Mutating a minibinder against a UPF0033 domain protein

The target is a UPF0033 domain-containing protein from Eggerthellaceae.

Target sequence: MVTVDAKGLFCPEPLMMTQDALKKNPGEQVVVEVDSATPRDNILRLARRKKLNATVDEKDGVFTIAIG

Starting binder sequence: MSELMRIKMLVARYFDAITQEARSFRAERRLYKEAIRRLRALVERHAGSPDPEIRRFIRRSLDFAEELYRERFGPLNQ

Structure prediction before any mutation:
Amino acid sequence: MVTVDAKGLFCPEPLMMTQDALKKNPGEQVVVEVDSATPRDNILRLARRKKLNATVDEKDGVFTIAIG
Amino acid sequence: MSELMRIKMLVARYFDAITQEARSFRAERRLYKEAIRRLRALVERHAGSPDPEIRRFIRRSLDFAEELYRERFGPLNQ
Repeated sequence: MVTVDAKGLFCPEPLMMTQDALKKNPGEQVVVEVDSATPRDNILRLARRKKLNATVDEKDGVFTIAIG
Repeated sequence: MSELMRIKMLVARYFDAITQEARSFRAERRLYKEAIRRLRALVERHAGSPDPEIRRFIRRSLDFAEELYRERFGPLNQ
């Protein structure tokens, strides 16, 4: 499991960090934290295009996106 | 607000336009091309910047947009 903290960042940084983590850690679950809906939705779209399963949990205004 | 932050917000607006305005595959392709053109112009505008973080951020953003375009639509036409 690899974690990515992208809270407070604007597009494209959360997406770039997520893609980098996926590339550097093939076959491992990547867990991304964001704090707004736009980066959440963009990361979900990225995961879908890469044919990876993704789930989202929300707690205290933070979205946690588990990919793979 | 620092110059780097202003550039990050400008770049964010370029990418956000794609998600807010794309209503079809063809429209998304056009909006990606537009974002890439704007990013290329931004690279050129800031090529002489003494701040390496500004130059690096803009270059990374452009490379990322071009990679996403290639994965989705194939090579960028001339």

Every structure and every effect on binding described here comes from computational prediction, not from a laboratory test.

1. Is the K8H mutant at least as good as the starting design, our first reference? No, it is predicted to fall short. K8, on the binder's first helix, packs against the target's E13 and forms a salt bridge with it. Histidine, shorter and mostly uncharged, only grazes E13, and the binder's M9 also loses the target's F10. The site probably needs both reach and positive charge.

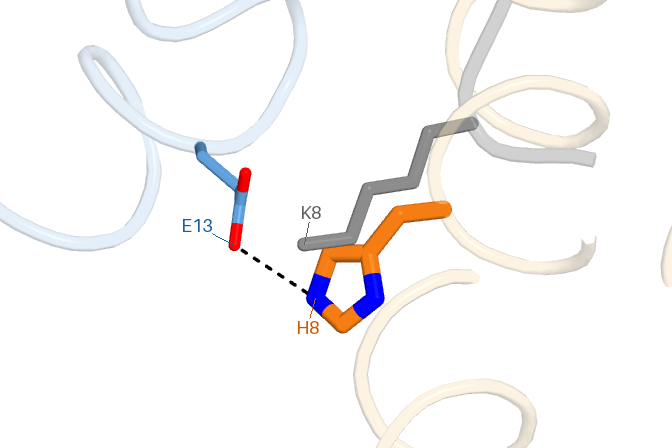
K8H beside the target's E13, with the old side chain in gray, the new one in orange and target residues in blue. In every panel, a dashed line is a polar contact in that particular model; the discussion ignores those that don't recur across predictions.

2. Does binding go down after the F64R mutation? Yes, the predicted binding goes down. F64, on the binder's third helix, rests on a largely nonpolar patch made by the target's P12, L15, M16 and Q19. With arginine there, the complex cannot be modelled with confidence, so the new contacts are unknown. A charged side chain is plausibly a poor fit for such a greasy surface.

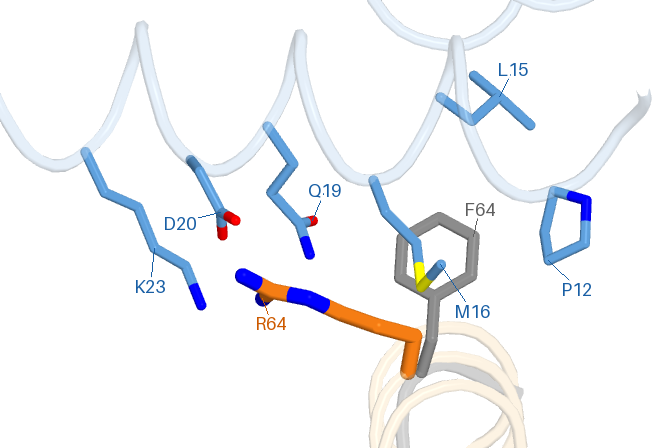
F64R overlaid on the reference's pose, with the target's P12, L15, M16, Q19, D20 and K23.

3. Is the F15W mutant predicted to bind the target more strongly? Yes, it appears to. F15, on the binder's first helix, lies against the target's C11 and P12. Tryptophan keeps both and extends to the target's L15, while the binder's T19 gains a hydrogen bond to the target's N42. The larger ring seems to cover nonpolar surface that phenylalanine leaves unused. This mutant becomes the reference.

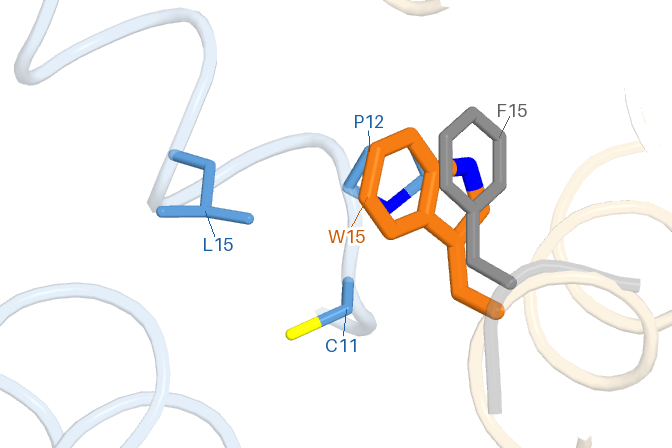
F15W with the target's C11, P12 and L15.

4. How does F57L/F64N compare with the reference? It is predicted to perform far worse. Both mutations remove aromatic rings from the binder's third helix: F57 packs on the target's E13, and F64 on the patch around the target's L15. The mutant has no reliable modelled placement. Putting a small, polar asparagine on that patch is a likely cause, but its effect cannot be separated from that of F57L.

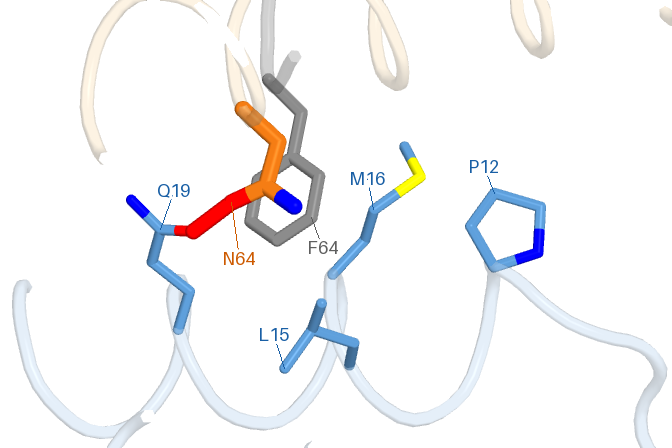
F64N with the target's P12, L15, M16 and Q19.

5. Does the M9I mutant at least equal the reference? Yes, the two are predicted to be about level. M9, on the binder's first helix, leans on F10 in a target loop, and isoleucine does the same. Either nonpolar side chain seems adequate against that ring. With no clear gain, the reference keeps its methionine.

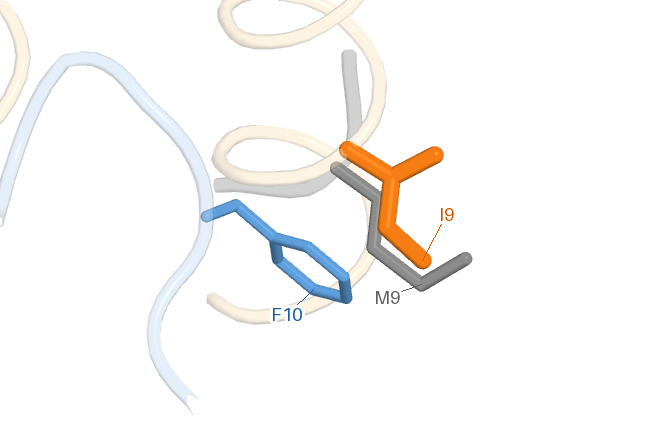
M9I with the target's F10.

6. Does the F64Y mutation weaken binding? Yes, the predicted drop is large. Tyrosine packs on the same target residues as phenylalanine, P12, L15, M16 and Q19, so the contacts alone do not explain it. The only chemical difference is a hydroxyl group, which may crowd the site or be shielded from water without finding a partner.

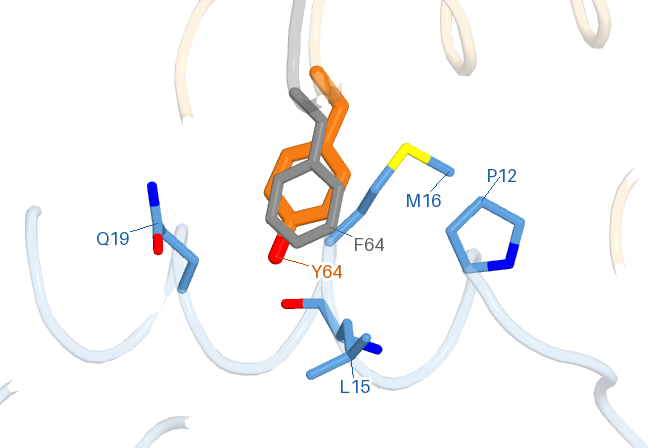
F64Y with the target's P12, L15, M16 and Q19.

7. Should we expect the F64W mutant to bind more strongly? No, it appears to bind far more weakly. The binder's F64 sits on the target's P12, L15, M16 and Q19, but the tryptophan mutant yields no trustworthy arrangement of the complex. The double ring may be too bulky here, even though the same substitution helps at binder position 15.

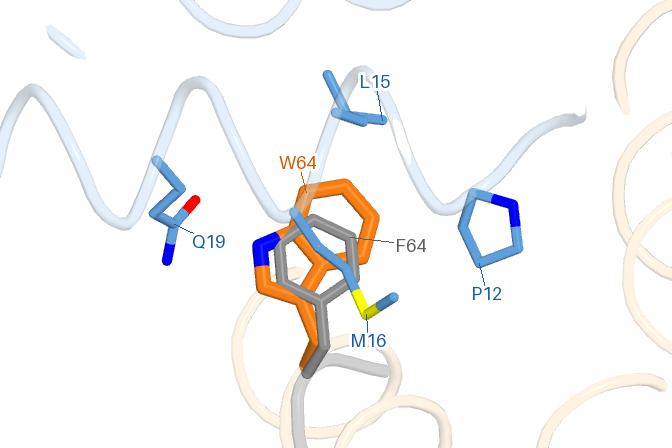
F64W with the target's P12, L15, M16 and Q19.

8. How does R60Y fare against the reference? It probably underperforms. R60, on the binder's third helix, both packs against the target's M16 and makes a salt bridge with the target's D20. Tyrosine preserves the packing but has no charge to offer the aspartate, which may account for the predicted loss.

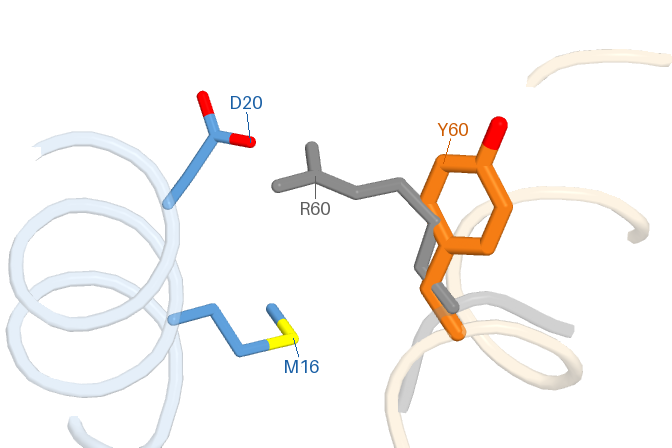
R60Y with the target's M16 and D20.

9. Does the L68T/E71M mutant hold its own against the reference? No, it falls short in the prediction. On the binder's third helix, L68 brushes the target's Q19 and L46, and E71 forms a salt bridge with the target's K50. Neither replacement keeps a consistent contact. The binder's F57 gains the target's M16, but its W15 loses the target's L15, and its T19 and E67 lose their hydrogen bonds. Either the smaller side chain or the missing charge could be responsible.

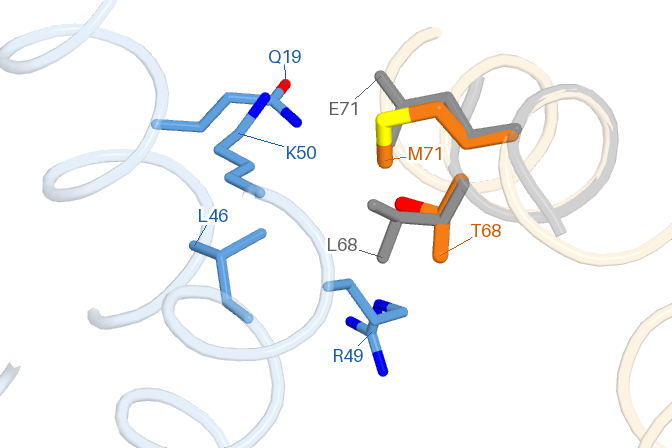
L68T/E71M with the target's Q19, L46, R49 and K50.

10. After F64L/E67K, does binding decline? Yes, it is predicted to decline. Leucine at binder position 64 holds the target's L15 and M16 but lets go of P12 and Q19. A helical turn along, the binder's E67 has a hydrogen bond to the target's Q19 and a salt bridge with its K23. Lysine gives up both and carries the same charge as K23. Both mutations look unfavorable, though this mutant cannot tell us their shares.

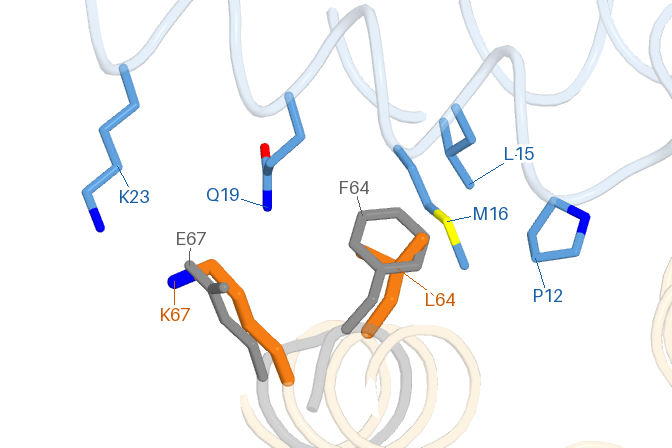
F64L/E67K with the target's P12, L15, M16, Q19 and K23.

11. Is F64L on its own predicted to strengthen binding? No, it appears to weaken it. Of phenylalanine's partners on the target, leucine now retains only L15. Some packing appears elsewhere, but the salt bridges from the binder's E67 and E71 to the target's K23 and K50 disappear. F64L is thus enough to cause a predicted loss without E67K, perhaps because the flat ring also helps seat the rest of the third helix.

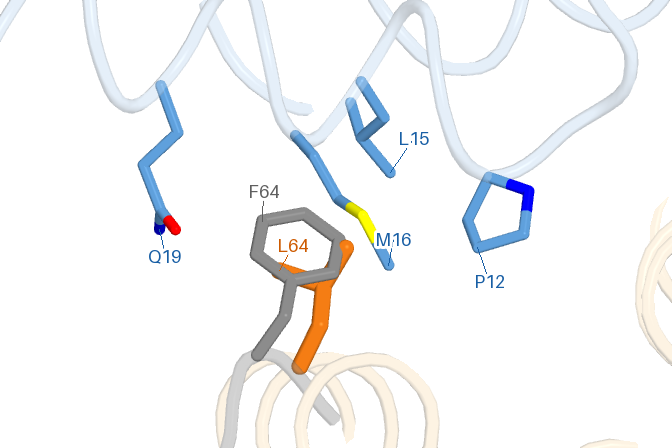
F64L with the target's P12, L15, M16 and Q19.

12. Where does M9L/S61L stand relative to the reference? It probably performs worse. Leucine at binder position 9 packs on the target's F10, as methionine does. On the third helix, the binder's S61 only skims the target's P12 and M16, whereas leucine packs on P12. However, the binder's F64 loses P12 and its W15 loses the target's C11. L61 may be displacing useful neighbors, although M9L could also contribute.

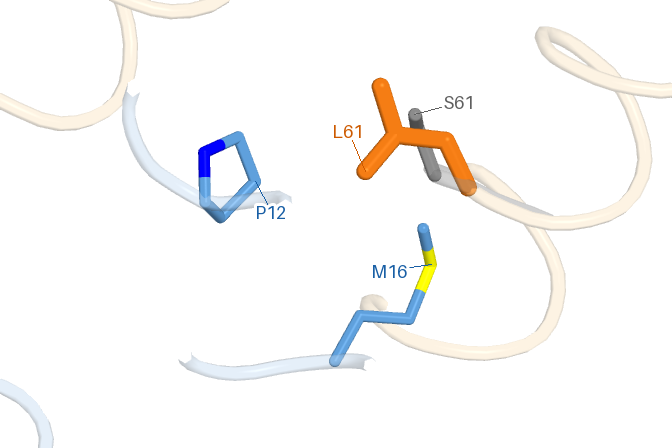
S61L with the target's P12 and M16.

13. Is the F64I mutant as good as the reference or better? No, it is predicted to be worse. Isoleucine packs on the target's L15 and M16 but misses P12 and Q19, and the binder's T19 loses its hydrogen bond to the target's N42. Taken with the other substitutions here, this suggests that being nonpolar is not enough: the patch seems to suit the size and shape of phenylalanine.

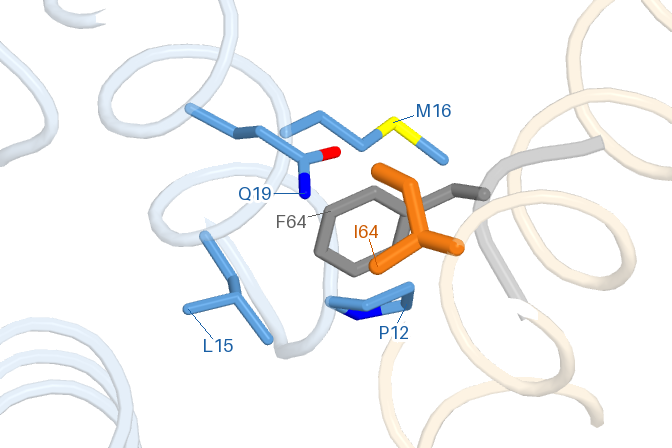
F64I with the target's P12, L15, M16 and Q19.

14. Does binding go down with the A12D mutation? No, the predicted binding goes up instead. A12, on the binder's first helix, packs on the target's F10. Aspartate keeps that contact and adds a hydrogen bond to the backbone of the target's C11. Loops often leave backbone NH groups free, and a short carboxylate is a good acceptor for them. The binder's W15 also gains packing and a backbone hydrogen bond with the target's N42, and its D16 bonds to the target's T38. These gains apparently outweigh losing the links from the binder's T19 and R60 to the target's N42 and D20. A12D joins F15W in the reference.

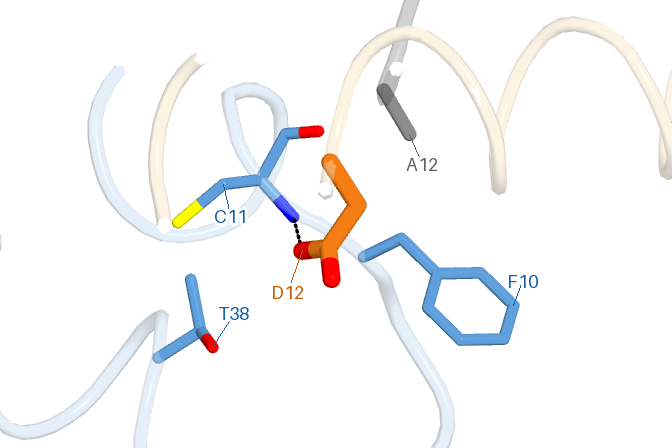
A12D with the target's F10, C11 and T38.

15. Is the M9I/Q20Y mutant expected to bind more tightly? No, it appears to bind more weakly. Isoleucine at binder position 9 still meets the target's F10. Q20, further along the first helix, has no lasting contact in the reference, while tyrosine packs on the target's T38 and hydrogen bonds to T38 and D41. The binder's T19 regains the target's N42, but its W15 loses N42 and its D16 stops packing on T38. The new contacts may come at the expense of better ones.

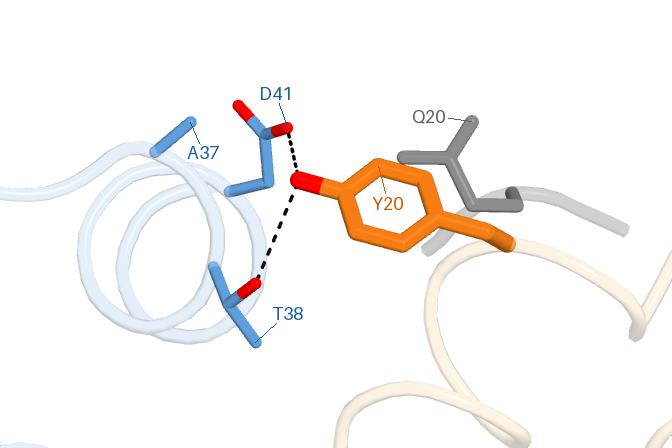
Q20Y with the target's A37, T38 and D41.

16. How does Q20Y alone compare with the reference? It probably underperforms too. Tyrosine packs on the target's T38, this time without hydrogen bonds, and the binder's W15 and D16 lose the same contacts as before. Q20Y therefore suffices for the predicted loss, possibly because the bulky ring nudges the first helix out of its preferred position.

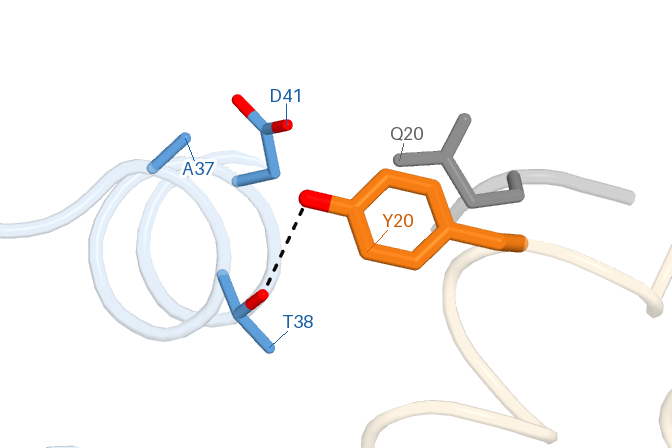
Q20Y alone, with the target's A37, T38 and D41.

17. Does M9I alone measure up to the present reference? Yes, it is predicted to match it. Isoleucine again takes over methionine's packing on the target's F10, and nothing else shifts. This supports Q20Y as the source of the double mutant's predicted loss. The reference stays as it is.

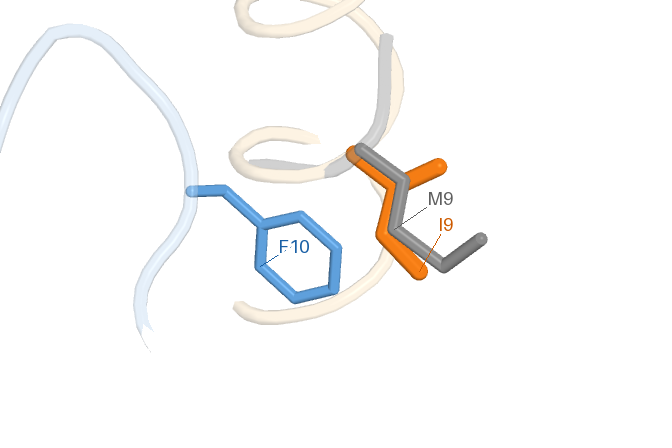
M9I with the target's F10.

18. Does the K8R mutation reduce binding? Yes, the modelled binding falls. Arginine keeps lysine's salt bridge with the target's E13, and the only loss is the packing of E28, on the binder's second helix, against the target's R45. These contacts offer little explanation. Since histidine also does worse here, the site may prefer lysine's slim shape as well as its charge.

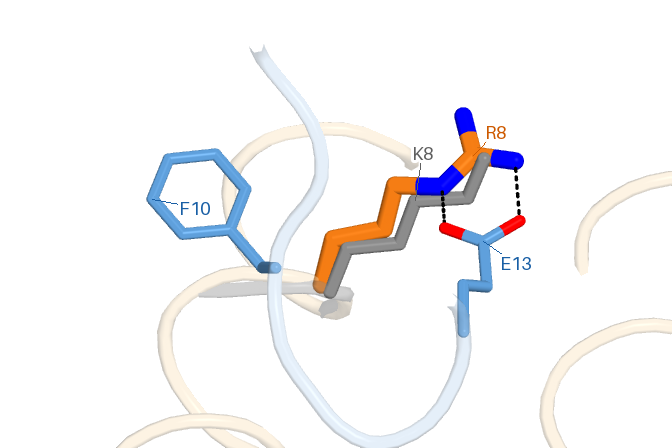
K8R with the target's F10 and E13.

19. Is the D16Y/R72Q mutant predicted to bind more strongly? Yes, it appears to. R72, on the binder's third helix, packs on the target's R49, bringing positive charges close together. Glutamine keeps the packing without that repulsion. On the first helix, tyrosine gives up D16's hydrogen bond and packing with the target's T38. The binder's W15 loses the target's L15 and N42, while its T19 gains packing on T38, a hydrogen bond to N42 and a backbone hydrogen bond to the target's R45. Relief of repulsion is an appealing explanation, but neither mutation is tested alone. Both are carried forward.

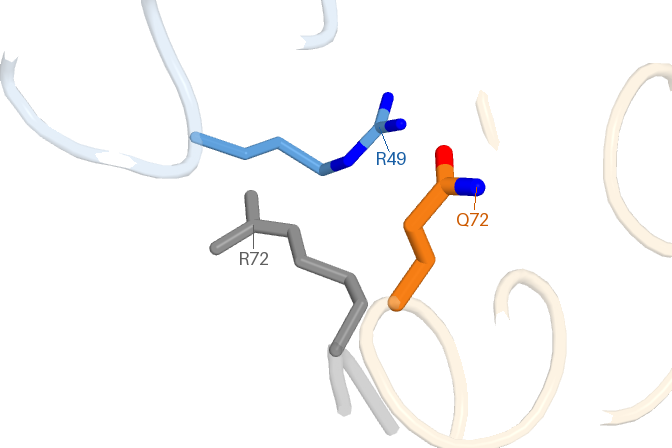
R72Q with the target's R49.

The best design overall is A12D/F15W/D16Y/R72Q. It is predicted to bind far better than the starting design, and its interface is modelled with confidence.

Final binder sequence: MSELMRIKMLVDRYWYAITQEARSFRAERRLYKEAIRRLRALVERHAGSPDPEIRRFIRRSLDFAEELYREQFGPLNQ

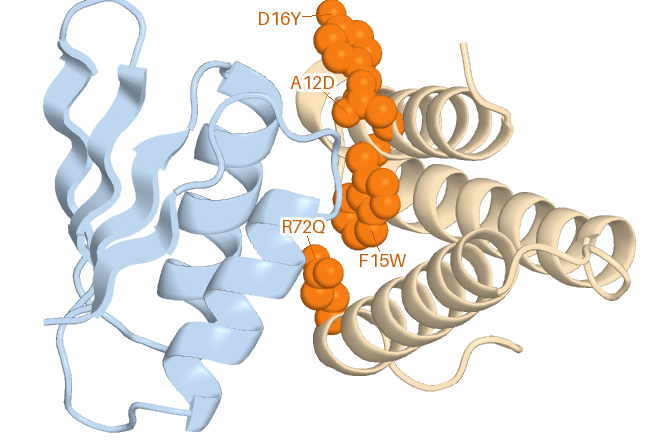
The whole final complex, with the target in pale blue, the binder in pale orange and the side chains that differ from the start as orange spheres.

What does this target want from a binder? The predictions favor aromatic rings around the target's P12. Binder position 64 calls for phenylalanine against the target's P12, L15 and M16, and every replacement tried does worse, with tyrosine and tryptophan especially costly. Position 15 prefers tryptophan to phenylalanine, lying on the target's C11 and P12.

Along the target's loop, the predictions favor aspartate at binder position 12 to bond with the C11 backbone. The target's F10 is covered by the binder's M5, M9 and D12, and position 9 accepts methionine or isoleucine. The target's E13 pairs best with lysine at position 8, with the binder's F57 packed alongside.

Around this core, the favored design keeps R60 against the target's M16 and E67 opposite the target's K23. The binder's T19 and Q20 end up making polar contacts in the region of the target's T38, D41 and N42. Neutral glutamine at position 72, facing the target's R49, is favored together with tyrosine at position 16.

The predictions argue against tyrosine at binder positions 20 and 60 and, less certainly because they are tested only in pairs, against leucine at 61, the L68T/E71M combination and positive charges facing the target's K23 or R49. A new contact is worth having only if it adds more than it displaces.